Interviewer: The binder covers a patch of helices, loops and strands on a PAS domain-containing protein from a Rhodospirillaceae bacterium.

The target sequence is: MVTAKVFDVDVDDALRQTLDYWRRLCGQRRMPARKDLNPADIPRLLPKLMLAEVANPTAKTGPNSHAGNATASALVQAPQFRFRLVGTEVTGQFGTELTGLRLSEVDYGAQADAVAALYRRVLDCGEPQFARIDFTLGPGLPVQMEHLLLPLSDDGSHVNMILAVLHCQ

The starting minibinder, 73 residues long, is: MSEEERKKKFKKIAKKMREEVLKKYGIDDEEFYKKLEEFVEKAAKNPVDLKEFKRSLKVFLSWYGLYFEELLQ

The predicted pose of the binder on its target:
């Protein structure tokens, strides 16, 4: 039996705990809904979380989703992500409040494309995604942030929210 | 600090926050108070200090659209 592996390295326990929680909520479904999450179940994880809303959900996720070569029209219609909740540790790392911003409005510097690709990959495949991304946030020294992104779906088919847990190394 | 000591301290903070929520948002909702009580009890099961609890409580409130720049003084 081949078990899907999300982490290819040792990661902070917050990421493992969040993945385990998300998997428990799935049950028989591919993805839980936002309403299935109870913040009282994960009080120590809350400061590390973000919730992003997907403005243009794809019609379908999973193996049958198709993302062939983009045309100029398709690029104009690319999904938008808006942050609806940003944990206090995340705010501290970025040095500014991100709640209410679109993903494209956050100053990720040189890593903006890498972050956008990570969010789109979650949307496209409907599966957990992990990345370590090196940032220079504000005037400080470079930091490496571990990102685990988890798809949420209200209808079981379309990803309409993404739960992220972040850890700064 | 024992779980019981944490629970007592966290309940005190949560009670003050119920008052602040009522003051700022006009909300006196029994279902919300049950969720807040559940949060306090589950948070107290972890060996966390008051600072960590306050950080988590701020995000818990934000989950329900209740925003506070600074929790409690």
């Amino acid at each position: 039996m081949v078990t899907a592996k999300v982490f290819d390295v040792d990661v902070d326990d917050a990421l493992r705990q969040t993945l385990d929680y998300w998997r428990r909520l799935c049950g028989q479904r591919r993805m839980p809904a936002r309403k299935d999450l109870n913040p009282a179940d994960i009080p120590r994880l809350l400061p590390k979380l973000m919730l992003a809303e997907v403005a243009n959900p794809t019609a379908k996720t999973g193996p049958n989703s198709h993302a062939g070569n983009a045309t100029a029209s398709a690029l104009v219609q690319a999904p938008q992500f808006r942050f609806r909740l940003v944990g206090t540790e995340v705010t501290g790392q970025f040095g500014t409040e991100l709640t209410g911003l679109r993903l494209s409005e956050v100053d990720y510097g040189a890593q903006a494309d890498a972050v956008a690709a990570l969010y789109r990959r979650v949307l496209d495949c409907g599966e957990p995604q992990f990345a370590r991304i090196d940032f220079t946030l504000g005037p400080g020294l470079p930091v490496q942030m571990e990102h685990l992104l988890l798809p949420l779906s209200d209808d079981g088919s379309h990803v309409n929210m993404i739960l992220a847990v972040l850890h700064c190394q | 600090m024992s779980e019981e000591e944490r629970k007592k301290k966290f309940k005190k903070i949560a009670k003050k926050m119920r008052e602040e929520v009522l003051k700022k948002y006009g909300i006196d909702d029994e279902e919300f108070y049950k969720k807040l009580e559940e949060f306090v009890e589950k948070a107290a099961k972890n060996p966390v200090d008051l600072k960590e609890f306050k950080r988590s409580l701020k995000v818990f409130l934000s989950w329900y659209g209740l925003y506070f720049e600074e929790l409690l003084q």

What does that surface offer?

Designer: Target P39, A40, P43, L46 and L85 form a nonpolar patch, bordered by charged D41 and R44. The binder covers it with helices 2 and 3 and the loop between them. All structures and binding outcomes here are computed, with no experiment behind them.

Interviewer: With that binder as the baseline, is there any binding benefit from F39L?

Designer: None, it's a large predicted liability. F39 on binder helix 2 lies against target A40, P43 and L46. Leucine misses L46, and new contacts elsewhere don't compensate, suggesting that the ring's reach matters.

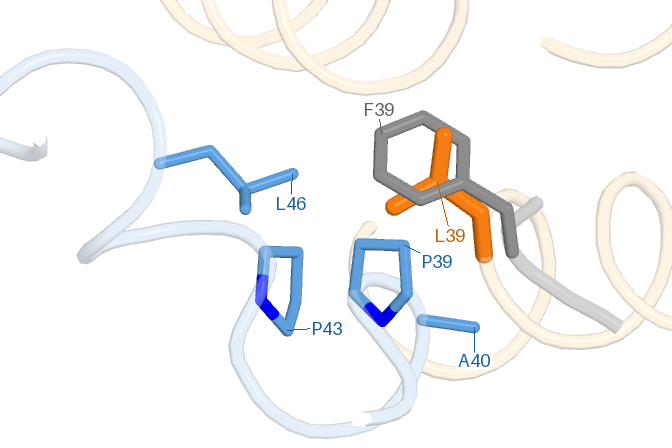
F39L beside target A40, P43 and L46, with the old side chain gray, the new one orange and target residues blue. Throughout, dashed lines are the polar contacts of just the one model drawn; the text follows the consensus of the predictions, so the two can differ.

Interviewer: What happens to binding in the F60S variant?

Designer: It's predicted to fall sharply. F60 on binder helix 3 rests on target P39. With small, polar serine there is no reliable bound arrangement, perhaps because nonpolar packing is lost.

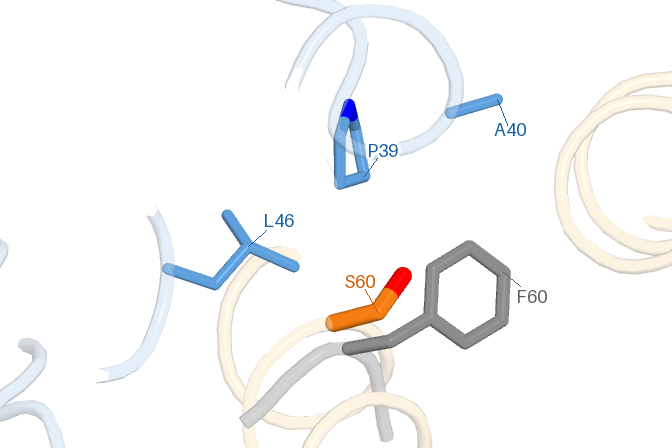
F60S with target P39, A40 and L46.

Interviewer: Do K42H and A43Y together weaken or strengthen binding?

Designer: They greatly weaken predicted binding, leaving the binder's placement uncertain. On helix 2, binder K42 forms a salt bridge with target D41, and binder A43 touches target P43. Lost charge or tyrosine's bulk could be responsible.

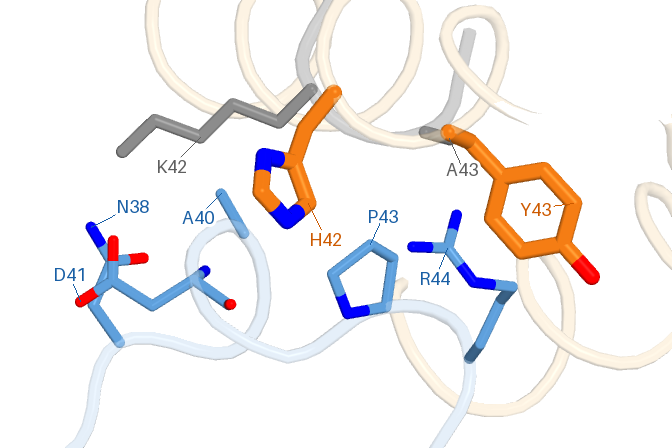
K42H and A43Y with target A40, D41 and P43.

Interviewer: How does E52V alter recognition of the target?

Designer: Predicted recognition worsens. E52 on binder helix 3 pairs with the positive charge of target R44. Uncharged valine can't form that salt bridge and finds no lasting contact.

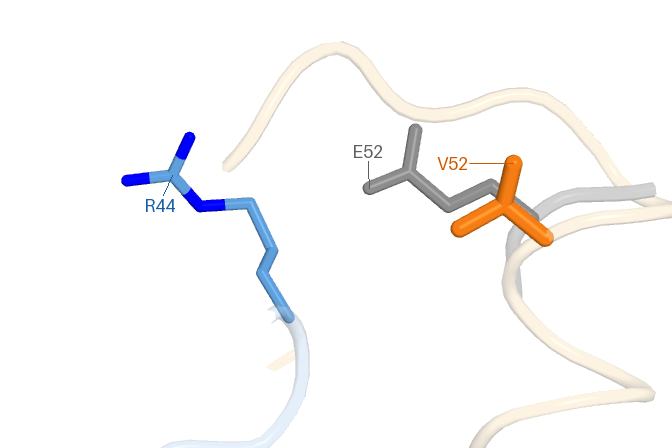
E52V with target R44.

Interviewer: Is V59E likely to hurt the interaction?

Designer: Yes, it's expected to hurt badly. V59 on binder helix 3 sits against target L46, L85 and G87. Glutamate yields no dependable complex, probably because burying a charge there is costly.

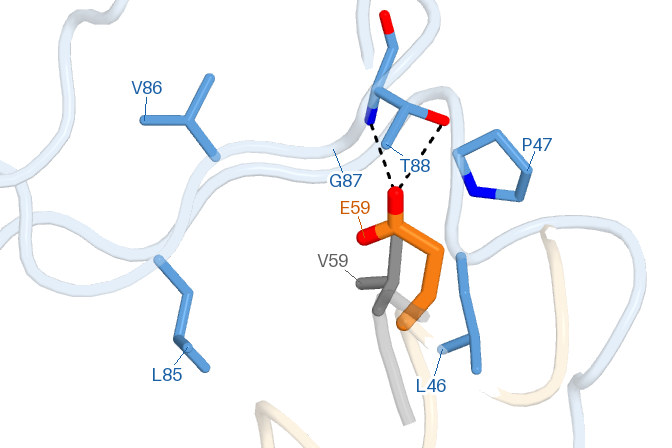
V59E with target L46, L85 and G87.

Interviewer: Does the variant with F39G and V48E gain or lose affinity against the baseline?

Designer: It loses much of its predicted affinity and has no convincing docking position. Glycine removes the ring covering target A40, P43 and L46, while glutamate replaces the binder loop valine lying against target R44. Their separate effects are unknown.

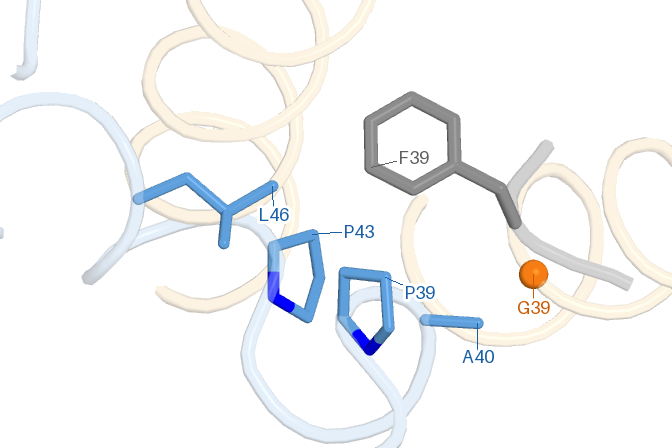
F39G, overlaid on the earlier design's pose, with target A40, P43 and L46.

Interviewer: Any benefit from F39D with R55E?

Designer: None, the pair is a severe predicted liability, with no trustworthy placement. R55 on binder helix 3 only grazes target P47 and T88. Aspartate facing the nonpolar patch is a plausible cause, though the charge reversal at 55 may contribute.

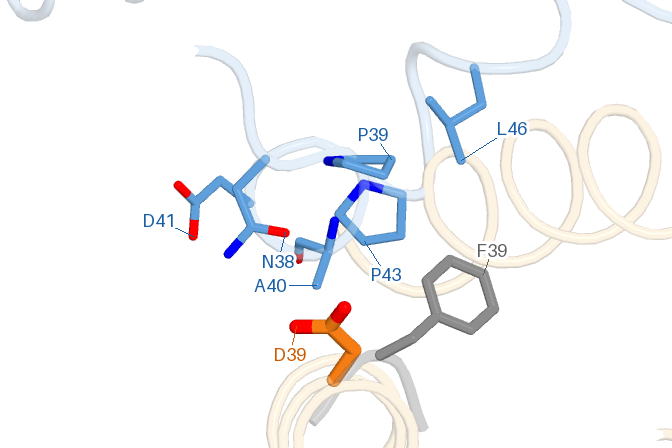
F39D, overlaid on the earlier design's pose, with target A40, P43 and L46.

Interviewer: What happens to binding with E38V?

Designer: It's predicted to stay about level, so the baseline stands. E38 on binder helix 2 hydrogen-bonds to target N38 and touches target A40, but lies near negative target D41. Valine only brushes A40, and binder F39 loses target L46. Relief of repulsion may offset those losses.

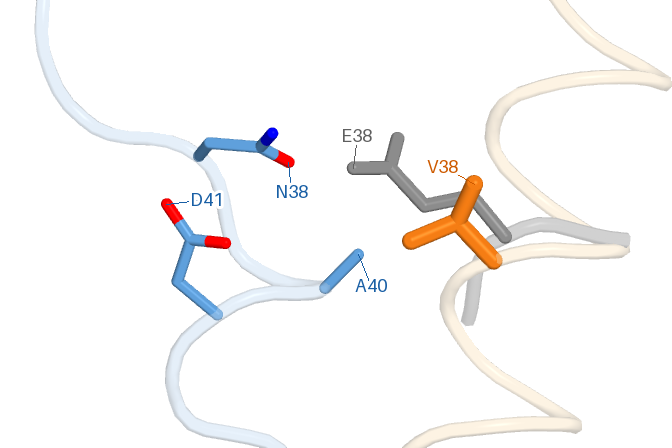
E38V with target N38, A40 and D41.

Interviewer: Does R55N weaken or strengthen binding?

Designer: It strengthens predicted binding and enters the baseline. Where arginine skims the surface, asparagine settles against target T88. Binder S62 also meets target L85, and binder Y67 hydrogen-bonds to the backbone of target R84. The shorter side chain may let helix 3 seat more closely.

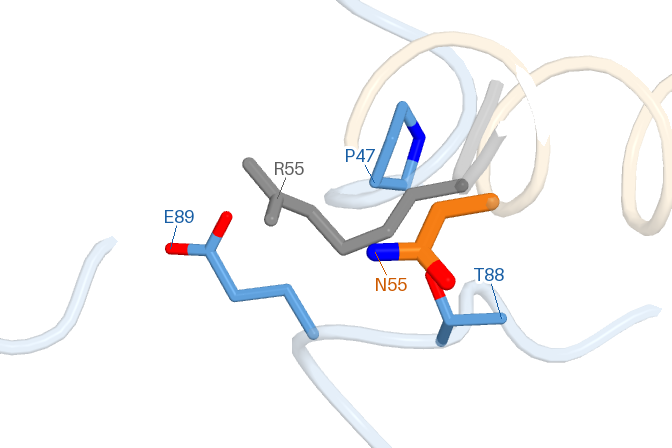
R55N with target P47, T88 and E89.

Interviewer: How do A43L and V59P together alter recognition?

Designer: Modelled recognition improves, and both mutations carry forward. Leucine rests on target P43, which the baseline's alanine hardly reaches, while proline keeps valine's contacts with target L46, L85 and G87. Binder N55 gains a backbone hydrogen bond to target T88, binder K58 a salt bridge to target E97, and binder F60 contact with target L46. This variant alone can't divide the credit.

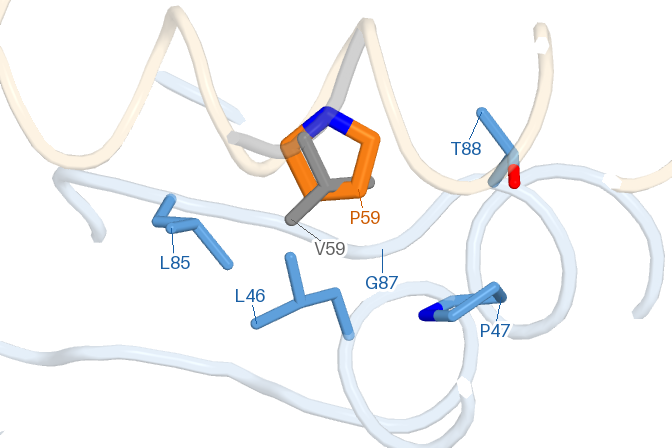
V59P with target L46, L85 and G87.

Interviewer: Is Y67D likely to hurt the interaction?

Designer: Yes, it's predicted to. Y67, in a binder loop, bonds to the backbone of target R84 and leans on target T99. Aspartate keeps neither contact, perhaps being too short. The bridge from binder K58 to target E97 also goes, despite some new packing elsewhere.

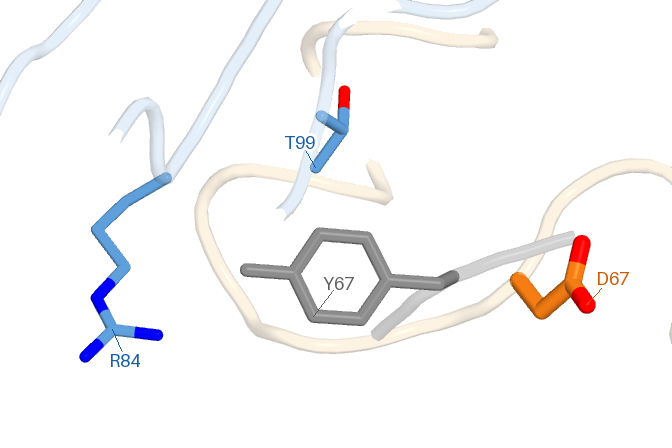
Y67D with target R84 and T99.

Interviewer: Does the V48L variant gain or lose affinity?

Designer: Its computed affinity drops steeply. Leucine loses valine's hold on target R44, and binder E52 loses its salt bridge to that arginine too. Even slightly more bulk in this loop apparently disturbs the fit.

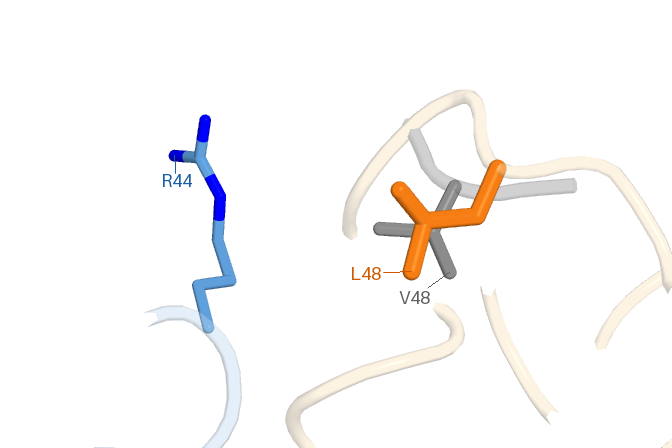
V48L with target R44.

Interviewer: Any benefit from the reversal L43A?

Designer: None, it's a major predicted liability. Alanine still touches target P43, but binder F60 loses target L46. Leucine therefore matters alongside binder P59, possibly by setting how the helices sit on the patch.

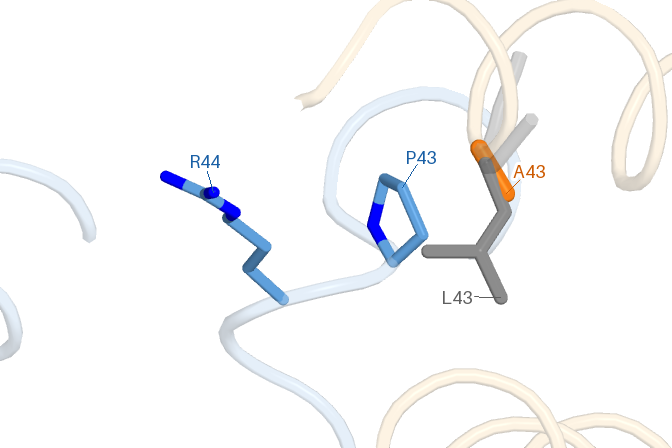
L43A with target P43 and R44.

Interviewer: What happens to binding with F39Y and L43R?

Designer: It's expected to drop a long way, and no credible complex emerges. Both original residues cover target P43. The added hydroxyl, the added charge or both may suit that nonpolar surface poorly.

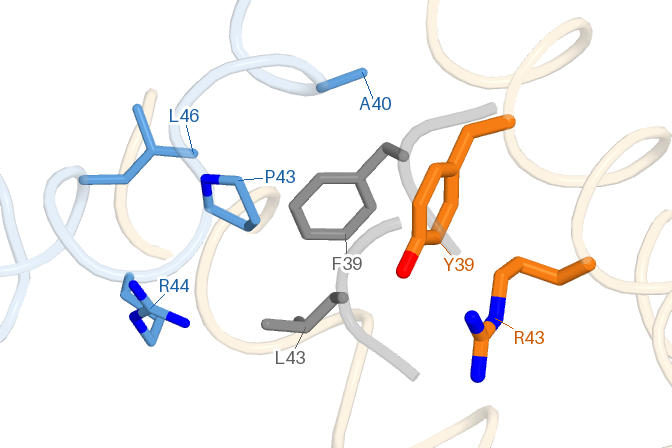
F39Y and L43R with target A40, P43, R44 and L46.

Interviewer: Does V48L with P59V weaken or strengthen binding?

Designer: It weakens predicted binding greatly. Binder L48 scarcely reaches target R44, and binder E52's salt bridge goes again. Valine keeps proline's contacts, though hydrogen bonds to target N38 and T88 disappear. V48L is very damaging alone, so proline's own worth stays unresolved.

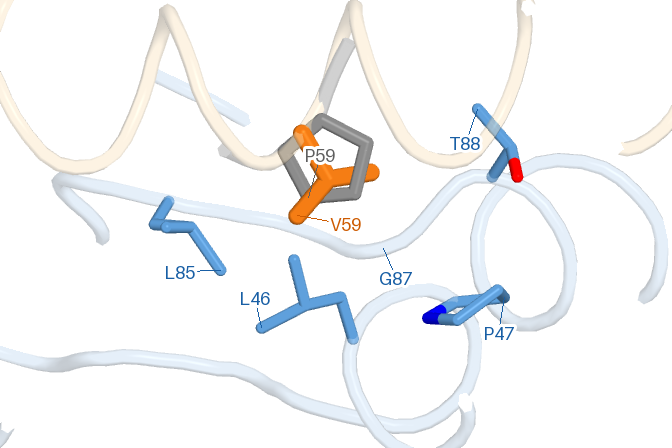
P59V with target L46, L85 and G87.

Interviewer: How does K35R alter recognition?

Designer: Predicted recognition worsens. K35 on binder helix 2 has no persistent target contact, whereas arginine reaches target N38. Binder K42 loses target A40, but binder L43 and F60 gain packing, so the contacts don't clearly explain the decline.

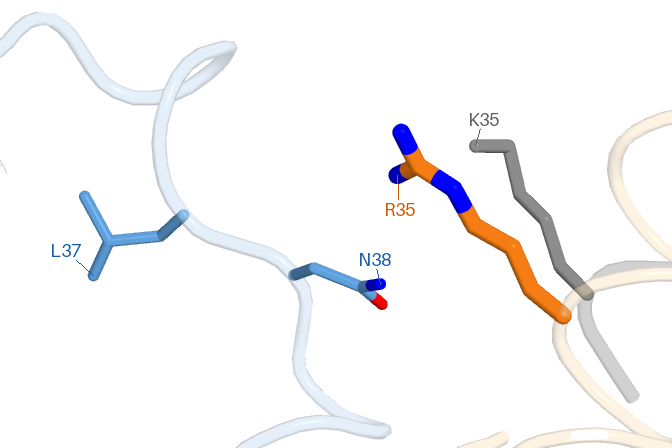
K35R with target L37 and N38.

Interviewer: Which design is best overall?

Designer: The one carrying A43L, R55N and V59P. Its interface is confidently modelled, and its predicted binding is far better than the starting design's.

Its sequence is: MSEEERKKKFKKIAKKMREEVLKKYGIDDEEFYKKLEEFVEKLAKNPVDLKEFKNSLKPFLSWYGLYFEELLQ

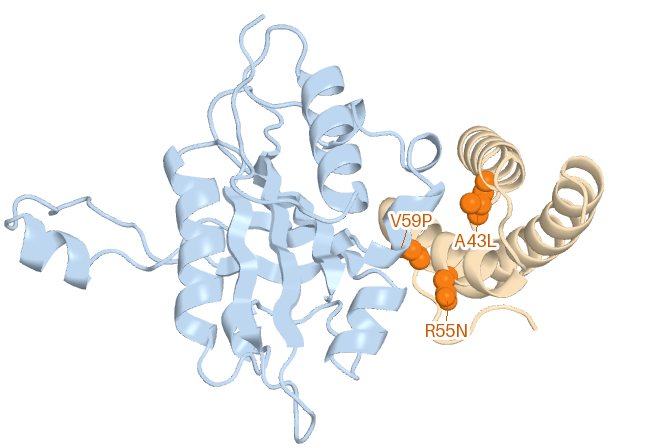
The final complex, with the target pale blue, the binder pale orange and side chains that differ from the start as orange spheres.

Interviewer: What does this target want from a binder?

Designer: The predictions favor nonpolar cover over target P39, A40, P43, L46 and L85. On the binder, that means phenylalanine at 39 and 60, and leucine at 43 together with proline at 59. Binder W63 and Y64 also cover this patch, though no mutation tests them.

Around the rim, they favor binder V48 and E52 holding target R44, a compact asparagine at 55 against target T88, and tyrosine at 67 reaching target R84 and T99. Binder K42 and K58 supply positive partners for target D41 and E97, although neither is tested alone. Binder position 38 tolerates valine.

They disfavor shrinking the binder's central side chains, bringing charge onto the nonpolar patch, swapping V48 for leucine or removing E52's charge. An added contact, as with K35R, doesn't by itself mean better predicted binding.